# Designing a minibinder against a prophage protein

Our target was a prophage protein with this sequence: MRFMPSEDDAKVLLQEMKDAAINDFDMPEGKERNKGFDVTGRQSASQFRISMYRGMVDFEKHSINAMLKEGNVVLMRLCVGAGRRHSNHDGTIVDGSHLHIYKEGYGDHYAYPVDIQSPDFINDTLLLLGRFNVVSKPHLHDGMMP

Our starting minibinder was: DITIIEDKNSLNYEYIADMLKNIIEDYKYSATVYNERKDGISRYTIITDNGISIVDITEDMDFDTIFKKFDKAIKKQ

Folding the sequences together gives this model.
Amino acid sequence: MRFMPSEDDAKVLLQEMKDAAINDFDMPEGKERNKGFDVTGRQSASQFRISMYRGMVDFEKHSINAMLKEGNVVLMRLCVGAGRRHSNHDGTIVDGSHLHIYKEGYGDHYAYPVDIQSPDFINDTLLLLGRFNVVSKPHLHDGMMP
Amino acid sequence: DITIIEDKNSLNYEYIADMLKNIIEDYKYSATVYNERKDGISRYTIITDNGISIVDITEDMDFDTIFKKFDKAIKKQ
Repeated sequence: MRFMPSEDDAKVLLQEMKDAAINDFDMPEGKERNKGFDVTGRQSASQFRISMYRGMVDFEKHSINAMLKEGNVVLMRLCVGAGRRHSNHDGTIVDGSHLHIYKEGYGDHYAYPVDIQSPDFINDTLLLLGRFNVVSKPHLHDGMMP
Repeated sequence: DITIIEDKNSLNYEYIADMLKNIIEDYKYSATVYNERKDGISRYTIITDNGISIVDITEDMDFDTIFKKFDKAIKKQ
């Protein structure tokens, strides 16, 4: 049925070194809203998807996500935007940009504050890739600017 | 304004809710979204200024497919 990693399995999936399947990636721009690429874990051989979304209305609002393809498990989700707000189940409130990290029993619900002073789609994607331990990253290319 | 009423037992409810919000905001609609999960199917009823769409999501759909289904359904409104 649905695969739901234990806390220990999720720790391996989050922390293991990963390699991107591609060498070059064009960031979503203009009317493109949702793109991604695959990465592979060195320890587990698991297949992951890195996906990202850029808003067409608020260009400084974007998200970058890492998920285990088996079972569609969202492991990490970086949400960028000064106007964002998230309430955790324990009463903690996170204003502005935040990073969701998988916890057994809670999925990707729990979020931590992240200090992003000047949102930048490429830099913020690199931040997510670093936190997800993607050691062999594609070169990220700017799309056409408005 | 966008209100999403989620069944918190639905698969990846926060990620999918965020995806829907992004799509609806890109069309500049106001919306109310209902979600109900039964027998491995998550049904989203999307009520906007322009109409009503019903989208069924299964646990085996990848998120790229889910995005396209939502976008197509909202675009057709």

Every structure and binding outcome here was computed, with no experimental measurement behind it.

## Along the binder's first helix

Round 1 was Glu25Ala, in helix 1 of the binder, where the glutamate had formed a salt bridge with target Lys61. The change sharply decreased the binder's predicted affinity, and the variant could not be placed on the target with confidence. Alanine has neither the reach nor the charge to pair with a lysine, so I suspect that bridge mattered. The starting design remained our template, the best design so far and the one on which the next mutation was made.

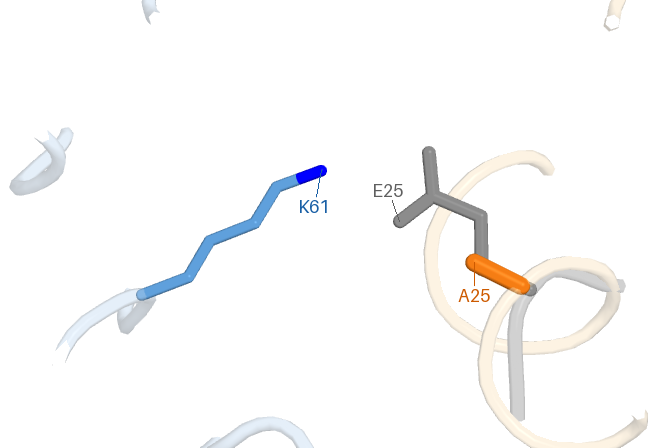
Glu25Ala beside target Lys61, with the old side chain in gray, the new one in orange and the target's residues in blue. In every panel, a dashed line is a polar contact in that particular model; only those that persist from model to model count as bonds in the text.

In round 2 we examined Tyr15Gln. This tyrosine, earlier in the same helix, had rested against target Asn65, Val74 and Arg77. Modelled binding was greatly diminished, and no reliable complex emerged. Glutamine can still make hydrogen bonds, but it probably could not replace a broad ring lying against a valine and the stem of an arginine.

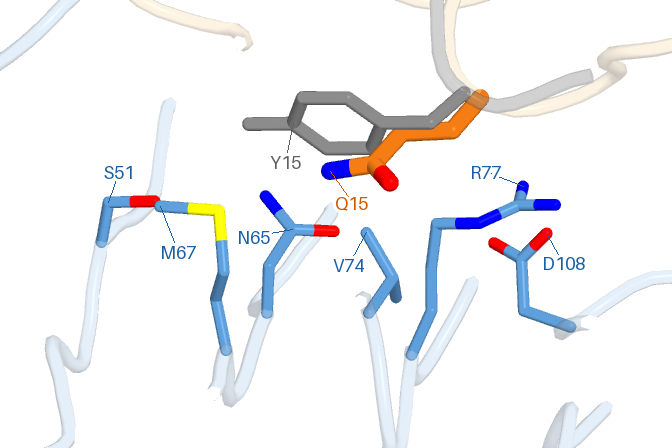
Tyr15Gln among target Asn65, Met67, Val74 and Arg77.

Round 3 combined Glu14Pro, Glu59Asp and Asp62Ser. In helix 1, Glu14 had leaned on target His109 and hydrogen-bonded to it. In a binder loop, Glu59 had grazed target Arg2 and Asn72, and Asp62 had grazed that same asparagine. Together, the mutations were predicted to strongly disfavor complex formation, and there was no trustworthy pose to inspect. Proline restricts the backbone and may have disturbed the helix, but I could not separate its effect from the loop changes.

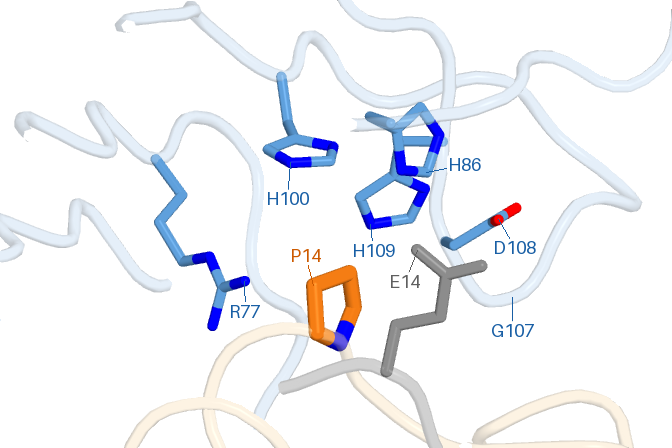
Glu14Pro near target Arg77, Asp108 and His109.

Round 4 brought Asp26Met, late in helix 1. The aspartate had nestled against target Arg33 and Met56, forming a salt bridge with the arginine and hydrogen bonds to target Tyr53 and the Met56 backbone. On the prediction, I'd call this a loser for binding, by a wide margin. It yielded no convincing complex. Methionine offers a greasy surface, which presumably could not stand in for a carboxylate at the center of a polar network.

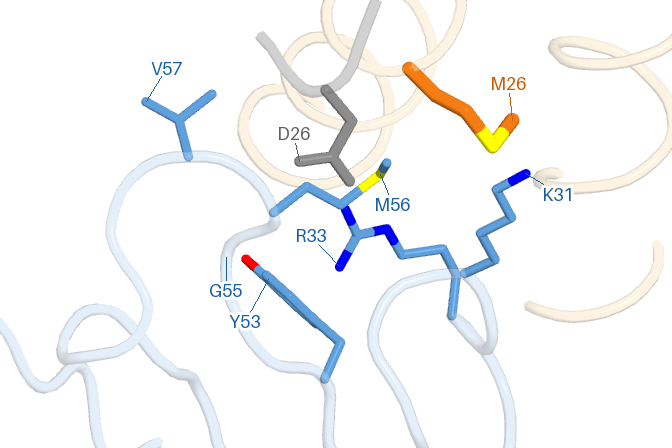
Asp26Met with target Arg33, Tyr53 and Met56.

## Across both helices

Round 5 took us to the binder's helix 2 with Phe63Leu. The ring had sat against target Met67, Asn72 and Val74. This variant's computed binding fell far short of the template's, and its position on the target was uncertain. Leucine is hydrophobic too, which suggested that the site needed the size or flatness of the ring as well.

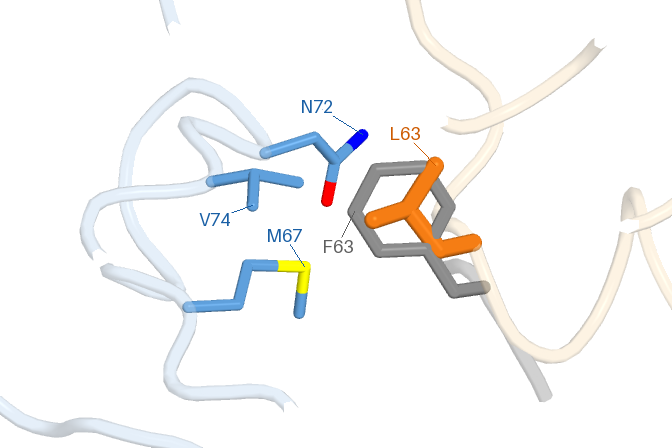
Phe63Leu facing target Met67, Asn72 and Val74.

Round 6 was Glu14Ser, replacing the helix 1 glutamate that had touched and hydrogen-bonded to target His109. Introducing it raised the binder's predicted affinity, and the variant became the template. Ser14 hydrogen-bonded to target Arg77 and tucked against target Asp108 and His109, while binder Asn12 gained a hydrogen bond to the backbone of target Val74.

In exchange, the backbones of binder Asn22 and Met61 lost their hydrogen bonds to target Tyr53 and Asn72, respectively, and binder Asp26 stopped packing against target Arg33. My reading was that a small, neutral hydroxyl suited the spot beside the target's Asp108 better than a long acid did.

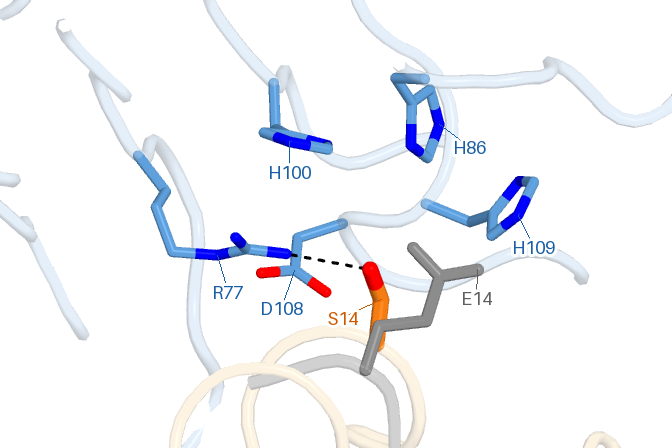
Glu14Ser among target Arg77, His86, Asp108 and His109.

With Ser14 carried forward, round 7 tried Phe67Gln in helix 2, where the ring lay against target Arg33. The change did not appreciably alter predicted affinity, so the template kept its phenylalanine. Glutamine lay against the same arginine, which also gained packing from binder Ile23 and a salt bridge from binder Asp71. In this pose, the contact apparently did not require an aromatic ring, or the neighbors made up the difference.

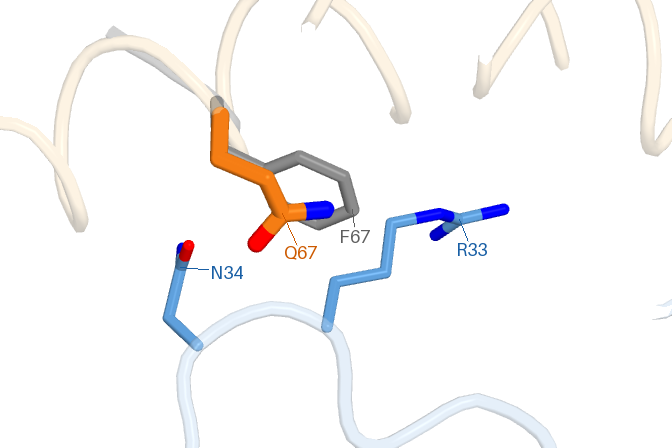
Phe67Gln beside target Arg33 and Asn34.

In round 8 we looked at Met19Glu, at a helix 1 position that had made no consistent contact with the target. Computed binding was essentially unaffected, and methionine stayed. The glutamate only brushed target Arg33, Tyr53 and Asn65. Elsewhere, binder Tyr13 reached target His109 and binder Tyr15 reached target Met67 and Asp108, while binder Phe67 let go of target Arg33. The new charge probably never engaged a partner closely enough to help.

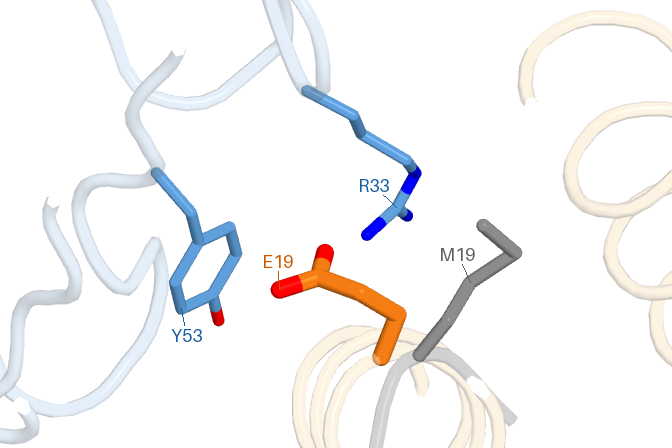
Met19Glu near target Arg33 and Tyr53.

## The middle of helix 1 and the loops

Round 9 was Asn22Asp, at a helix 1 asparagine that had rested on target Tyr53. The mutation was predicted to favor complex formation, and it joined Ser14 in the template. Asp22 still rested on that tyrosine, but now also hydrogen-bonded to it and formed salt bridges with target Lys61 and Arg84.

The whole binder shifted as well. Its Tyr15, Asp26 and Glu59 picked up contacts with target Met67, Gly55 and Arg2, respectively. Its Leu11 left target Met4, and its Asn12 lost hydrogen bonds to the target backbone at Asn72 and Val74. Asparagine and aspartate are nearly the same shape, so the likely benefit was a negative charge within reach of basic side chains.

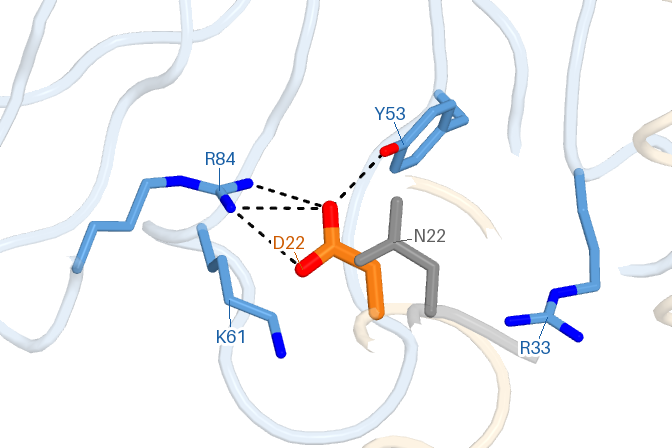
Asn22Asp with target Tyr53, Lys61 and Arg84.

Round 10 combined Leu11Glu, Ala17Lys and Met61Asp. In the binder's loops, Leu11 had touched target Tyr106, and Met61 had hydrogen-bonded through its backbone to target Asn72. Ala17, in helix 1, had no regular partner on the target. I'd call this set a predicted winner for binding, and all three mutations entered the template.

Neither Glu11 nor Lys17 held a lasting contact, and Asp61 simply kept the backbone bond. Binder Tyr15 gained a hydrogen bond from its backbone to target Asp108, while binder Lys28 and Glu59 lost their contacts with target Val57 and Arg2. These contacts did not explain the gain, and no single mutation could take the credit.

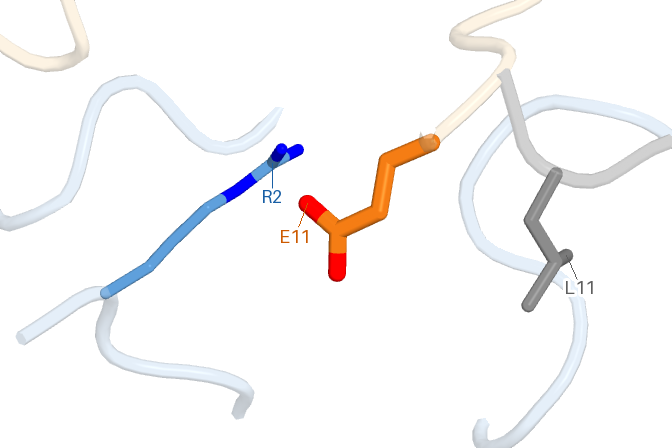
Leu11Glu with target Arg2, the old binder laid onto the new pose.

## Helix 2 and its neighbors

Round 11 brought Asp22Leu, Asp64Leu and Phe67Met. Binder Asp22 had engaged target Tyr53, Lys61 and Arg84. In helix 2, Asp64 had hydrogen-bonded to target Asn34 and Ser51 and paired with target Arg49, while Phe67 by now lay across target Arg33, Asn34 and Tyr53. In predicted binding, the variant badly underperformed the template, leaving no dependable structure. Putting leucines opposite charged partners was a plausible cause, though the loss of the ring may have contributed.

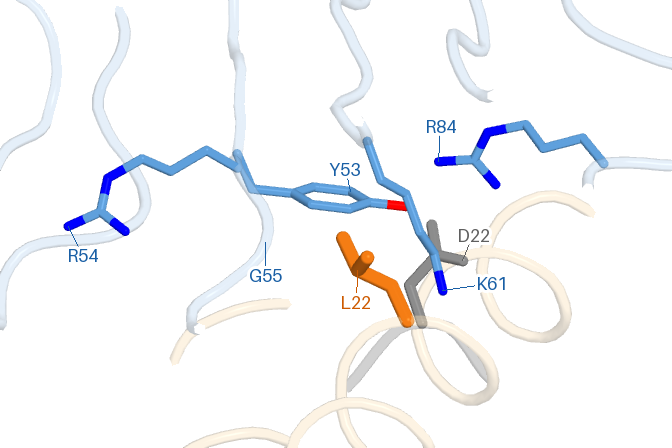
Asp22Leu near target Tyr53, Lys61 and Arg84, with the variant laid onto the earlier design's pose.

Round 12 combined Tyr27Val, Asp62Tyr and Phe67Asn. Tyr27, at the end of helix 1, had leaned on target Met56. The loop's Asp62 had only skimmed target Arg49, Met67 and Asn72, and binder Phe67 had covered target Arg33, Asn34 and Tyr53. Introducing these mutations greatly lowered the expected affinity.

Val27 made no stable contact, Tyr62 merely grazed target Lys69 and Asn72, and Asn67 hydrogen-bonded to the backbone of target Arg33. Other contacts rearranged, with binder Ile23 reaching target Arg33 and binder Glu59 losing its bond to target Asn72. Giving up the rings at binder positions 27 and 67 may have cost more packing than the new tyrosine returned, but the effects could not be separated.

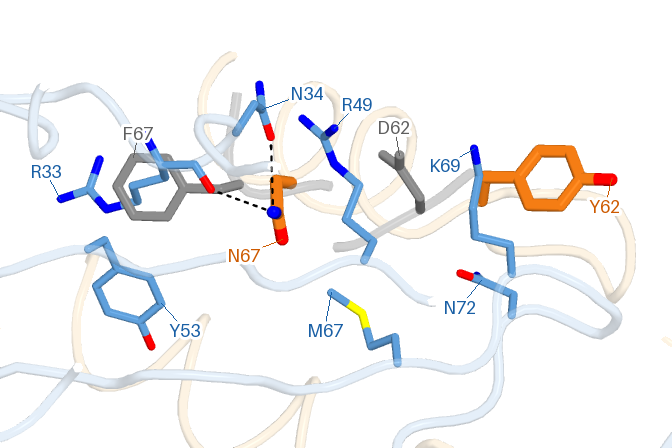
Phe67Asn and Asp62Tyr with target Arg33, Asn34, Tyr53, Lys69 and Asn72.

## Facing the target's strands

Round 13 was Asp18His, at a helix 1 aspartate that had formed a salt bridge with target Arg77. The change steeply decreased the binder's computed affinity, and no credible pose was found. Histidine is bulkier and usually neutral, so it probably could not serve as the arginine's counter-charge.

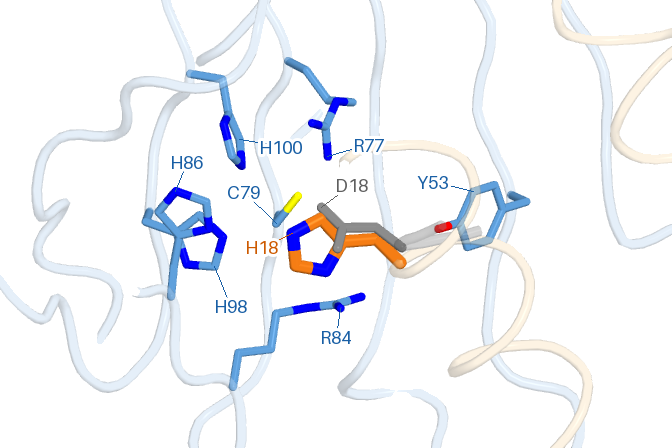
Asp18His near target Arg77, Arg84 and His86, with the variant laid onto the earlier design's pose.

In round 14 we examined Phe63Asp. In the current template, this helix 2 ring sat against target Ser51, Tyr53 and Asn65. Predicted binding was severely diminished, and the complex could not be modelled reliably. Aspartate would cover less surface and is costly to shield from water. Taken with the earlier leucine, this pointed to a need for a large aromatic side chain.

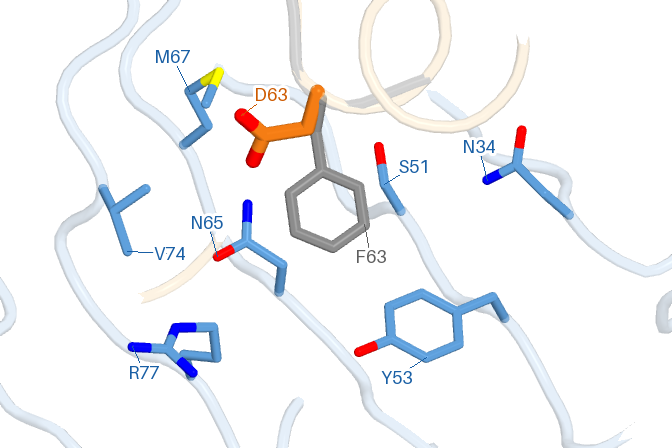
Phe63Asp facing target Ser51, Tyr53 and Asn65, with the variant laid onto the earlier design's pose.

Round 15 combined Asp22Asn, Glu59Asp and Lys75Glu. Binder Asp22 had held its network with target Tyr53, Lys61 and Arg84, and the backbone of loop residue Glu59 had hydrogen-bonded to target Asn72. Lys75, in helix 2, had no persistent target contact. The combination was predicted to heavily disfavor complex formation.

The pose moved. Asn22 kept only its packing against target Tyr53, Asp59 met target Met1, and Glu75 found no partner. Binder Tyr15, Asp26 and Lys28 made new contacts, but binder Met19 and Tyr27 came away from target Tyr53 and Met56. Given round 9, I suspected the lost charge at position 22.

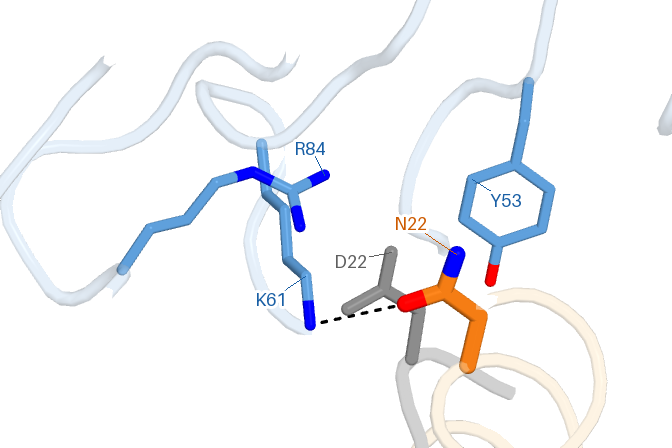
Asp22Asn with target Tyr53, Lys61 and Arg84.

Round 16 tried Glu59Asp alone, at the loop position whose backbone had bonded to target Asn72. I'd call it neutral for predicted binding, and the template stayed as it was. Aspartate kept that bond, presumably because a backbone contact depends little on side-chain length. This made Glu59Asp a less likely culprit in rounds 3 and 15, although Lys75Glu was never tested by itself.

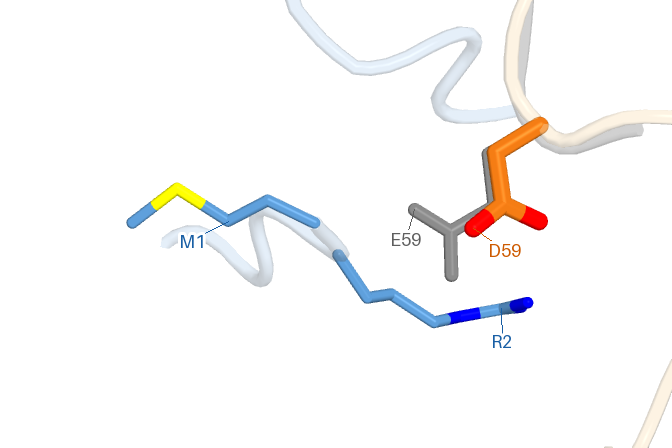
Glu59Asp near target Met1 and Arg2.

## The whole interface

The best design overall was the template from round 10, carrying Leu11Glu, Glu14Ser, Ala17Lys, Asn22Asp and Met61Asp. Its predicted binding was far better than the starting design's, and its interface was modelled with confidence.

Its sequence was: DITIIEDKNSENYSYIKDMLKDIIEDYKYSATVYNERKDGISRYTIITDNGISIVDITEDDDFDTIFKKFDKAIKKQ

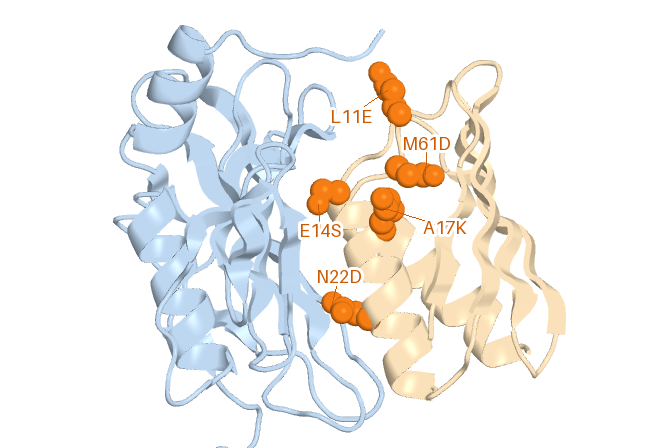
The whole final complex, with the target in pale blue, the binder in pale orange and the side chains that differ from the start as orange spheres.

So what did this target want? Above all, the predictions favored an acidic face on helix 1. Binder Asp18 paired with target Arg77, Asp22 with target Lys61 and Arg84, Glu25 with target Lys61, and Asp26 with target Arg33. Helix 2 continued the pattern, with Asp64 opposite target Arg49 and Asp71 opposite target Arg33, though neither was tested alone.

The predictions also favored aromatic rings at binder positions 15 and 63, with Tyr15 against target Met67, Val74 and Arg77, and Phe63 against target Ser51, Tyr53 and Asn65. At binder position 14 they preferred a small, polar serine. There was more latitude at binder positions 19 and 59, and position 67 accepted glutamine, at least before the pose shifted.

What they advised against was removing the charge from those helix 1 acids, replacing the rings at 15 and 63 with smaller side chains and, less certainly, putting proline at 14 or stripping the rings from 27 and 67 together. The binder they favored met the target's arginines and lysines with carboxylates and laid broad rings across its strands.